# Designing a minibinder for an ArsR family regulator

How does a small helical protein grip a surface where charged and oily groups lie side by side? Covering nonpolar atoms is usually favorable, but taking water away from a charge has a cost that new interactions must repay. This site, on an ArsR family transcriptional regulator from a Burkholderiaceae bacterium, poses that problem. All structures and outcomes here are computed rather than measured, and may be mistaken.

Target sequence: MKLQCKHIPTRPILEFIGSFNGEWCFTFHNHERSVFNVIGDIPWNLALAKMRSLIRRGLVSGCGCGCRGDFVLTEKGKAYLNEAQ

Starting binder, 92 residues: SYLELVDKILDKLVEITEENSGDFAEAKKKQEELLSNGIVELFAEAGSEKGSSEDIDKFKEIIKESLSEAKTINELEDAAEDALWAFIELIQ

A model of the two together, with the target as the first chain:
């Protein structure tokens, strides 16, 4: 397999979660607020690892266990989105 | 499994930026070292049939270049994670 630079970008995920104005986002499929609507076709466990990283960085509040998530942006996550980049 | 190692690498990336928040250059250097060592361990966990030594050397250069361009803590953490995700995608 040739090397391809595909990654799970942080900003699109935070924008998605923030777009629901404080409503919880989820890890389970078949829901309009599932983070998998923005993460794309990567292995499930890698997507969860990304969410756990965002939680550890303090950008997202929620659970990285894979059941529900219940993701919302933290104040630090909102500040991330306000950075000019 | 390599996924457990991925989580440990991600944990340490954040620890480095927290411990070195007042020394951006030191944080960057430590993250580069962590990622460079981490990809070697990830190859070992994924098995010897994944990636060539040429791919390893190429990823080490990508890590160095990606992190060198970061100017904020958020950019540094993003760049380190992006390098890790790109490498993991290769071994899938």
């Amino acid at each position: 397999m040739k090397l391809q630079c595909k990654h799970i970008p942080t900003r699109p995920i935070l924008e998605f979660i923030g777009s629901f104005n404080g409503e919880w986002c989820f890890t389970f499929h078949n829901h309009e607020r599932s983070v998998f609507n923005v993460i794309g076709d990567i292995p499930w466990n890698l997507a969860l690892a990304k969410m756990r990283s965002l939680i550890r960085r303090g950008l997202v509040s929620g659970c990285g266990c894979g059941c529900r998530g219940d993701f919302v942006l933290t104040e630090k996550g909102k500040a991330y989105l306000n950075e000019a980049q | 499994s390599y996924l457990e190692l991925v989580d440990k690498i991600l944990d340490k990336l954040v620890e480095i930026t927290e411990e070195n928040s007042g020394d951006f250059a030191e944080a960057k250097k430590k993250q580069e070292e962590l990622l460079s060592n981490g990809i070697v361990e990830l190859f070992a966990e994924a098995g010897s049939e994944k990636g060539s030594s040429e791919d390893i050397d190429k990823f080490k250069e990508i890590i160095k270049e990606s992190l060198s361009e970061a100017k904020t803590i958020n950019e540094l953490e993003d760049a380190a994670e992006d390098a890790l995700w790109a490498f993991i995608e290769l071994i899938q």

Each candidate is made from the best design so far, called the parent, and compared with it. Changes carry forward only when a candidate becomes the new parent.

## Glu75Arg/Glu77Gln/Glu81Lys

What happens when the binder's helix 4 trades three acids for basic or neutral residues? Glu75 has no regular partner, Glu77 forms a salt bridge with target Arg57, and Glu81 bridges target Lys50 and Arg57 while hydrogen bonding to Ser53.

Predicted binding is greatly reduced, and the binder cannot be placed reliably. Repulsion from the basic patch is plausible, though the changes cannot be judged separately here.

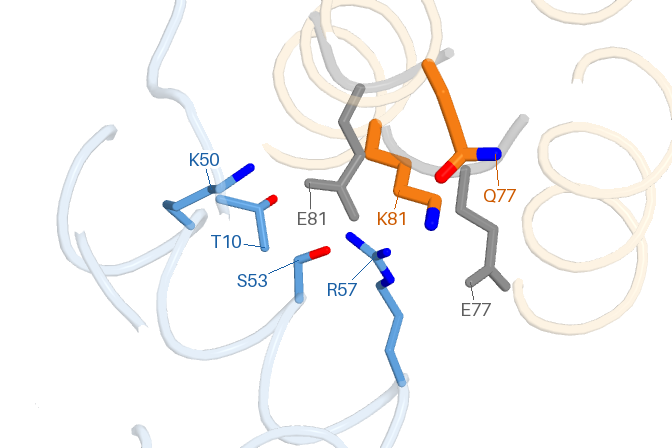
Glu81Lys and Glu77Gln, with old side chains gray, new ones orange, and target Thr10, Lys50, Ser53 and Arg57 blue. In every panel, a dashed line is a polar contact in that particular model; the description keeps to bonds found in a majority of the models.

## Glu77Lys

Can lysine replace binder Glu77, which lies against target Arg57 and pairs with its charge?

The candidate scores below the parent. Lys77 still touches Arg57 but brings positive charge near both it and target Lys76, probably turning attraction into repulsion.

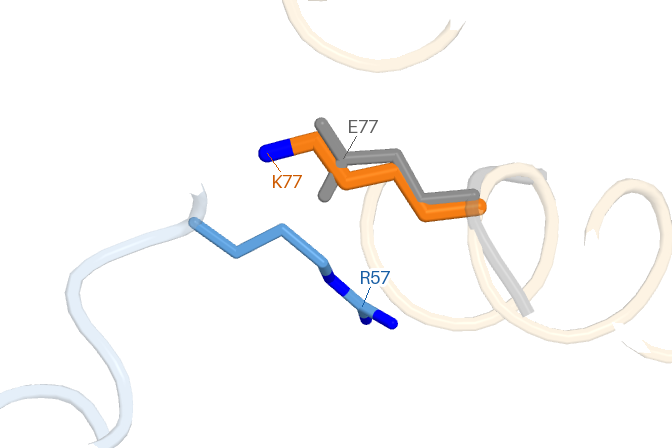
Glu77Lys beside target Arg57.

## Glu81Arg

How does arginine fare in place of binder Glu81, the partner of target Lys50, Ser53 and Arg57?

This change is predicted to be very harmful, and no dependable bound arrangement emerges. Reversing this charge alone is enough for a large loss, presumably because it faces the target's lysine and arginine together.

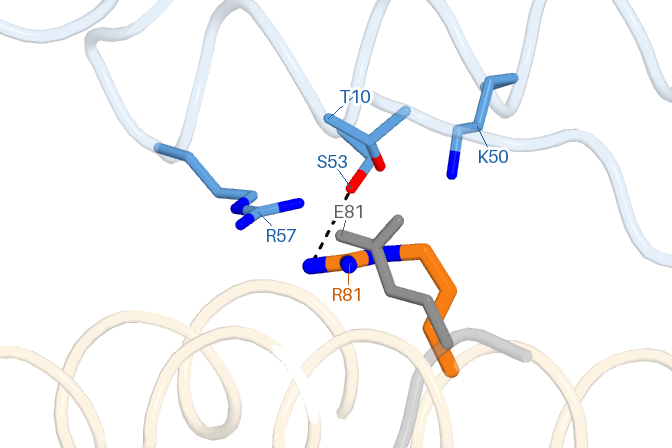
Glu81Arg with target Thr10, Lys50, Ser53 and Arg57.

## Leu3Met

On helix 1, binder Leu3 rests against target Asn45 and Leu46. What does methionine do there?

Predicted binding is improved, and this candidate becomes the parent. Met3 touches the same residues, so the contacts do not explain the gain. Its flexible, unbranched chain may simply fit more comfortably.

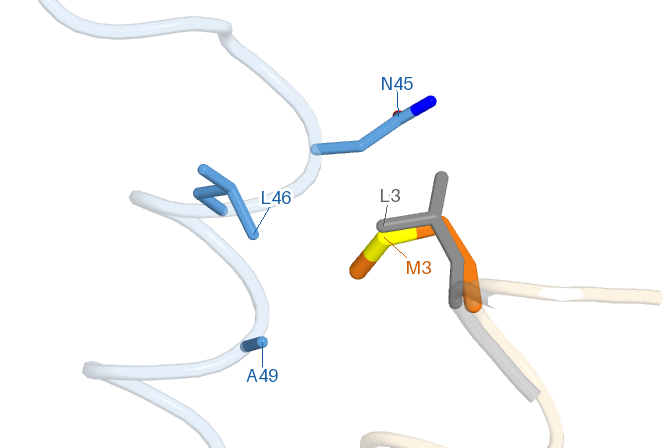
Leu3Met near target Asn45, Leu46 and Ala49.

## Glu81Ser/Trp85Arg/Gln92Glu

What if the binder's Glu81 shrinks, Trp85 turns basic and the terminal Gln92 turns acidic? Glu81 pairs with target Lys50 and Arg57, Trp85 covers target Ile8, Leu46, Ala49 and Lys50, and Gln92 has no lasting contact.

The combination is predicted to impair binding. The binder shifts, and Ser81 only grazes target Ser53 and Arg57. Arg85 keeps tryptophan's neighbors and hydrogen bonds to the backbone of target Lys6, while Glu92 bonds to target Asn45. These additions may not repay the lost salt bridges and aromatic ring.

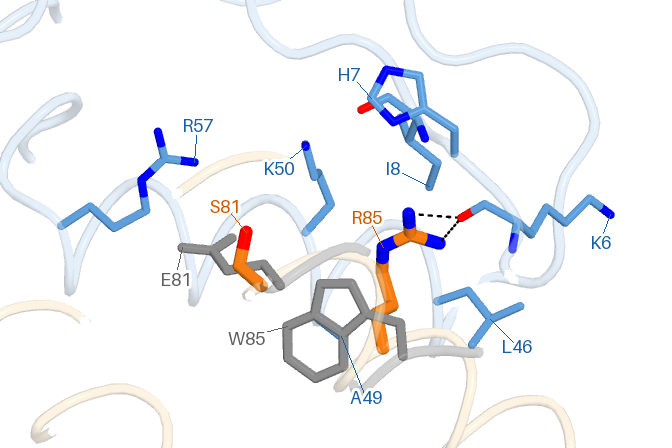
Trp85Arg and Glu81Ser near target Lys6, Ile8, Leu46, Lys50 and Arg57, with the old binder overlaid on the new pose.

## Leu10Tyr/Glu81Ala/Gln92Ser

How does a larger residue on helix 1 combine with smaller ones at binder positions 81 and 92? Leu10 touches target Ala49 and Ser53, Glu81 engages target Lys50, Ser53 and Arg57, and Gln92 is largely free.

The candidate scores far below the parent. In a shifted pose, Tyr10 meets target Ser53, Arg56 and Arg57, Ala81 merely touches Arg57, and Ser92 stays free. Binder Asp7 also loses its salt bridge to target Arg52. Missing charge and added bulk could both contribute.

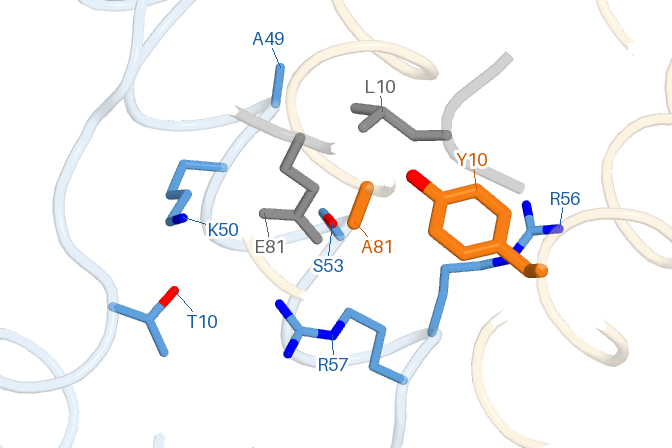
Glu81Ala and Leu10Tyr with target Ala49, Lys50, Ser53, Arg56 and Arg57.

## Trp85Phe

Does ring size matter where binder Trp85 covers target Ile8, Leu46, Ala49 and Lys50?

Phenylalanine is predicted to be helpful and is carried forward. It keeps those contacts and adds target Cys5, while binder Phe59 and Ile62 settle against target Leu3. The smaller ring may let the surfaces fit more closely.

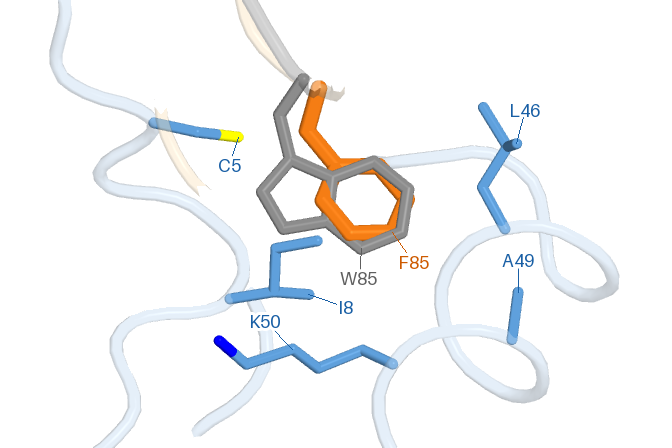
Trp85Phe among target Cys5, Ile8, Leu46, Ala49 and Lys50.

## Phe85Glu

Binder Phe85 touches target Lys50 as well as Cys5, Ile8, Leu46 and Ala49. Would an acid suit this spot?

Predicted binding falls sharply. Glu85 forms a salt bridge with Lys50 but gives up the ring's packing. This mostly nonpolar patch seems to need covering more than the lysine needs another partner.

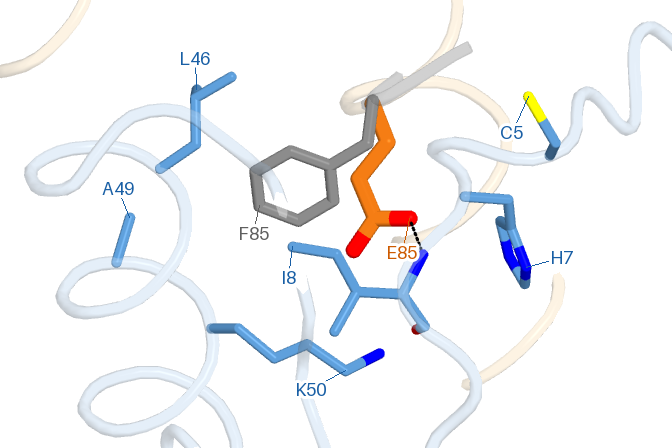
Phe85Glu with target Cys5, His7, Ile8, Leu46, Ala49 and Lys50.

## Asp78Ser

Binder Asp78 hydrogen bonds to target Thr10 and Tyr80 and forms a salt bridge with Arg57. Can serine take over?

The change is predicted to impair binding severely. Ser78 still touches Thr10 and hydrogen bonds to Arg57 and Tyr80, but the salt bridge is gone. A neutral hydroxyl is apparently a poor substitute for a carboxylate beside this arginine.

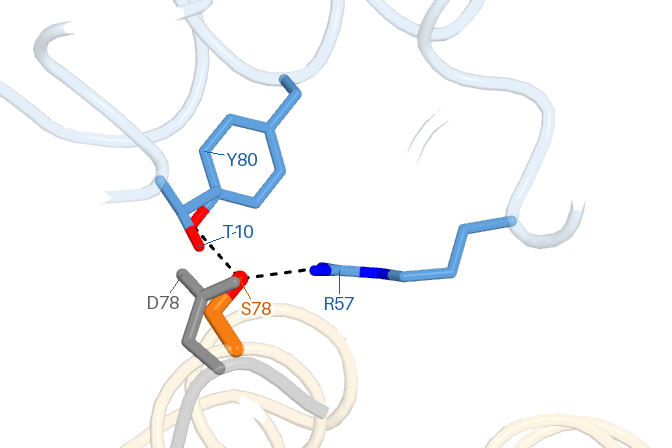
Asp78Ser beside target Thr10, Arg57 and Tyr80.

## Glu18Arg

What follows a charge reversal on helix 1, where binder Glu18 pairs with target Arg56?

Predicted binding is reduced. Arg18 hydrogen bonds to the backbone of Arg56, which probably does not make up for the lost attraction between side chains.

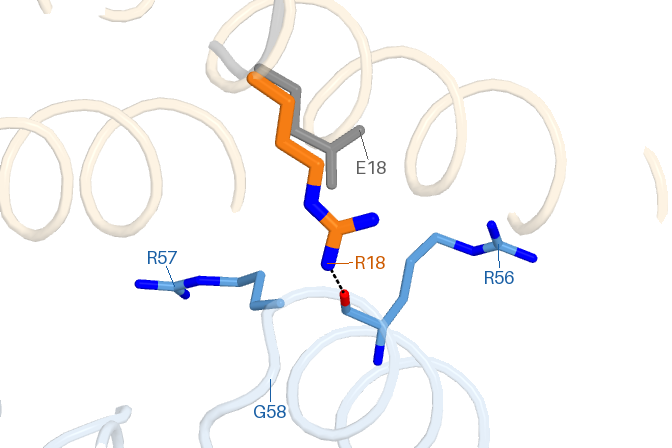
Glu18Arg near target Arg56, Arg57 and Gly58.

## Glu75Gln/Glu77Asp/Ala86Gly

What comes of neutralizing binder Glu75, shortening Glu77 and removing Ala86's methyl group? Glu75 lacks a regular partner, Glu77 pairs with target Arg57, and Ala86 skims target Leu3, Gln4 and Cys5.

The candidate scores above the parent and replaces it. Asp77 keeps the salt bridge, Gln75 brushes target Ala84 and Gln85, and Gly86 makes only faint contact. The binder's helix 3 gains contacts with target Leu3 and Gln4. A closer fit to the target's N-terminal loop may help, but no single change can be credited.

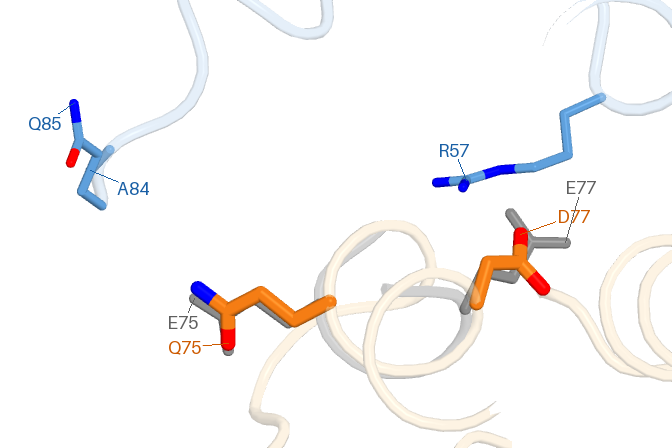
Glu77Asp and Glu75Gln with target Arg57, Ala84 and Gln85.

## Glu81Asn

Can a neutral amide stand in for binder Glu81 among target Lys50, Ser53 and Arg57?

Asparagine is predicted to be harmful. It keeps the hydrogen bond to Ser53 but forms no salt bridges. The loss is smaller than with arginine, which suggests that removing attraction costs less than adding repulsion.

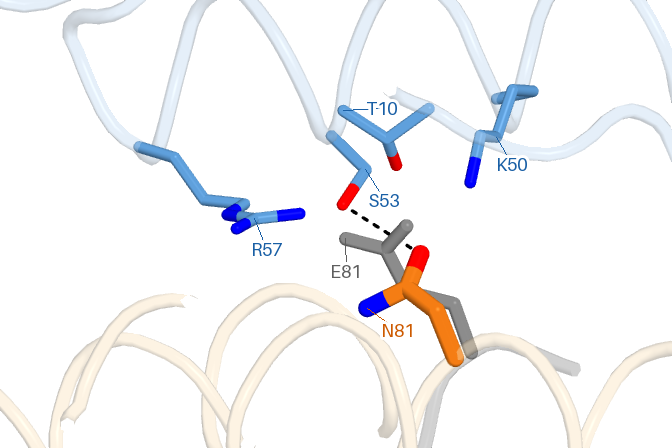
Glu81Asn with target Thr10, Lys50, Ser53 and Arg57.

## Gly51Ile/Lys58Ser/Glu89Leu

How do three scattered changes add up? Binder Gly51 sits in a loop with no stable target contact, Lys58 leans on target Leu3, and Glu89 forms a salt bridge with target Lys6.

Predicted binding is essentially unchanged, so the parent stays. Ile51 finds no partner, Ser58 hardly reaches target Leu3, and Leu89 lies against target Lys6, Ile42 and Leu46. New nonpolar contact may offset what is lost.

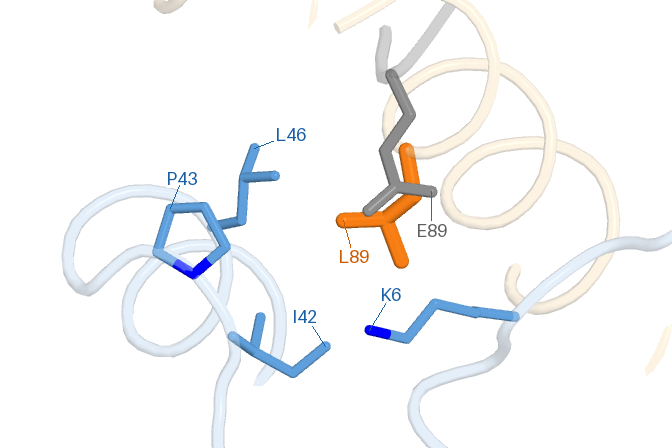
Glu89Leu near target Lys6, Ile42, Pro43 and Leu46.

## Ile62Tyr/Asp78Asn/Leu90Asn

Binder Ile62 touches target Leu3 and Gln4, Asp78 engages target Thr10, Arg57 and Tyr80, and Leu90 touches target Met1 and Leu3. What do a tyrosine and two amides do in their places?

Together they greatly reduce predicted binding. Asn78 hydrogen bonds to the same partners but lacks the charge. Tyr62 and Asn90 still reach target Leu3, though other helix 3 contacts disappear. The lost salt bridge is a likely cause, as with Asp78Ser, but disturbed packing may share the blame.

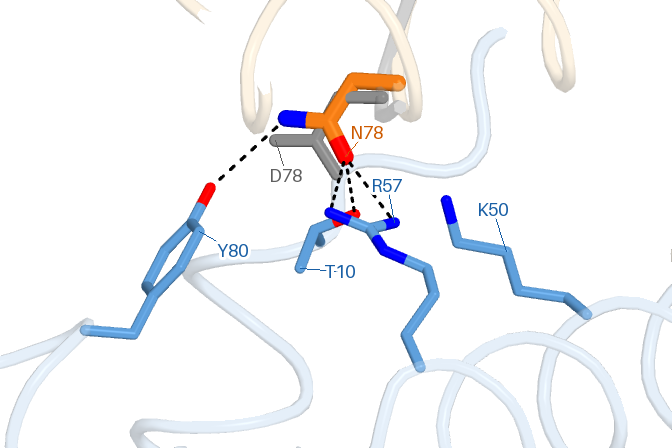
Asp78Asn with target Thr10, Lys50, Arg57 and Tyr80.

## Leu10Val

How does the shorter valine compare with binder Leu10, which rests on target Ala49 and Ser53?

It is predicted to be harmless but brings no gain, and the parent is retained. Val10 touches only Ser53, suggesting that reaching Ala49 matters little.

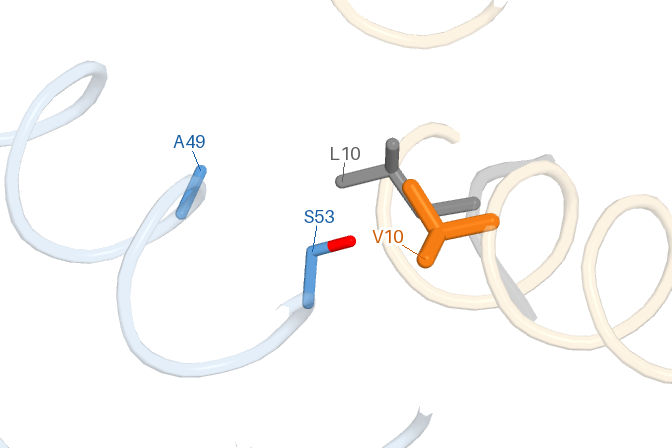
Leu10Val beside target Ala49 and Ser53.

## Tyr2Trp

Binder Tyr2 makes no persistent contact with the target. Does a larger ring make a difference?

The candidate scores about level with the parent and is not kept. Trp2 also finds no partner, which probably explains the result.

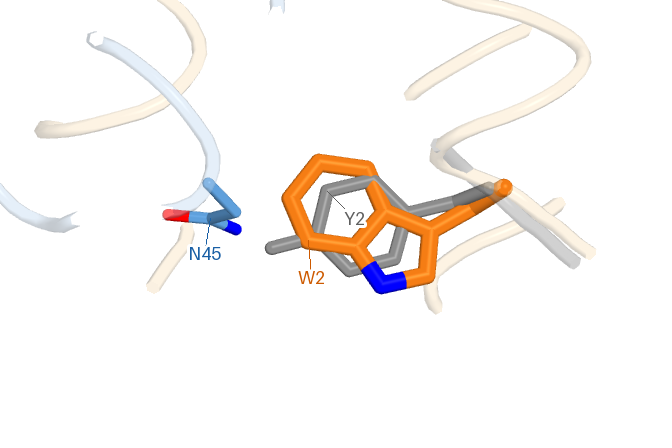
Tyr2Trp with target Asn45.

## Asp7Ala/Asp77Asn/Asp78Ala

What if three binder aspartates become neutral? Asp7 pairs with target Arg52, while Asp77 and Asp78 pair with target Arg57, and Asp78 also hydrogen bonds to target Thr10 and Tyr80.

Predicted binding is strongly reduced. Ala7 loses contact, Asn77 still lies against Arg57, and Ala78 touches Thr10 and Tyr80 without those hydrogen bonds. Lost charge pairing is the likely reason, although the change at position 78 might account for much of it.

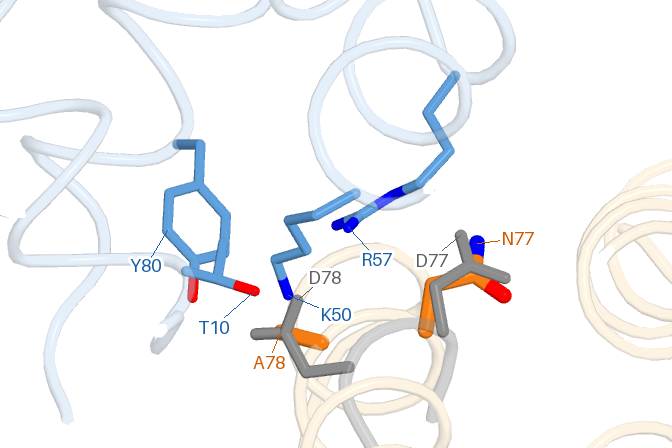
Asp78Ala and Asp77Asn with target Thr10, Lys50, Arg57 and Tyr80.

## What this target wants from a binder

The best design carries Leu3Met/Glu75Gln/Glu77Asp/Trp85Phe/Ala86Gly. Its interface is modelled with confidence, and its predicted binding is far better than that of the starting binder.

Final sequence: SYMELVDKILDKLVEITEENSGDFAEAKKKQEELLSNGIVELFAEAGSEKGSSEDIDKFKEIIKESLSEAKTINQLDDAAEDALFGFIELIQ

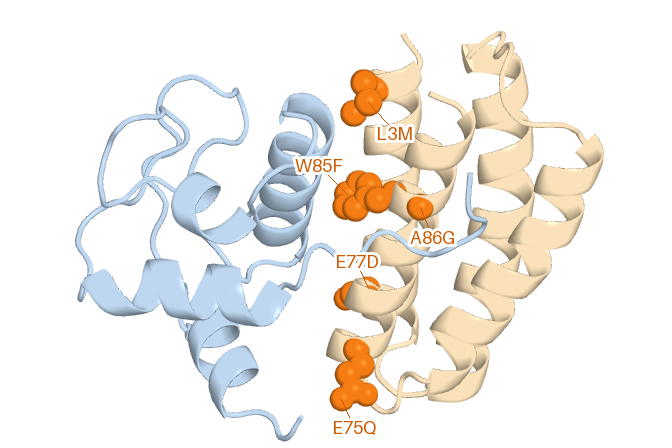
The final complex, with the target pale blue, the binder pale orange and side chains that differ from the start as orange spheres.

The predictions favor acids facing the target's basic helix. Binder Asp78 and Glu81 are central, pairing with target Arg57 and, for Glu81, Lys50. Binder position 77 accepts either aspartate or glutamate. On helix 1, Glu18 and Asp11 meet target Arg56 and Asp7 meets target Arg52, though only Glu18 is tested alone.

Beside these charges, the predictions favor nonpolar cover: phenylalanine at binder position 85, over target Ile8, Leu46 and Ala49, and methionine at binder position 3, next to target Asn45. Binder Phe59, Ile62 and Leu90 gather around target Leu3, although their separate contributions are unknown. There appears to be room for tryptophan at binder position 2, valine at 10 and perhaps leucine at 89.

The changes to avoid, on these predictions, are positive charges at binder positions 18, 77 and 81, neutral replacements at 78 and 81 even when they keep hydrogen bonds, and trading the ring at 85 for a salt bridge.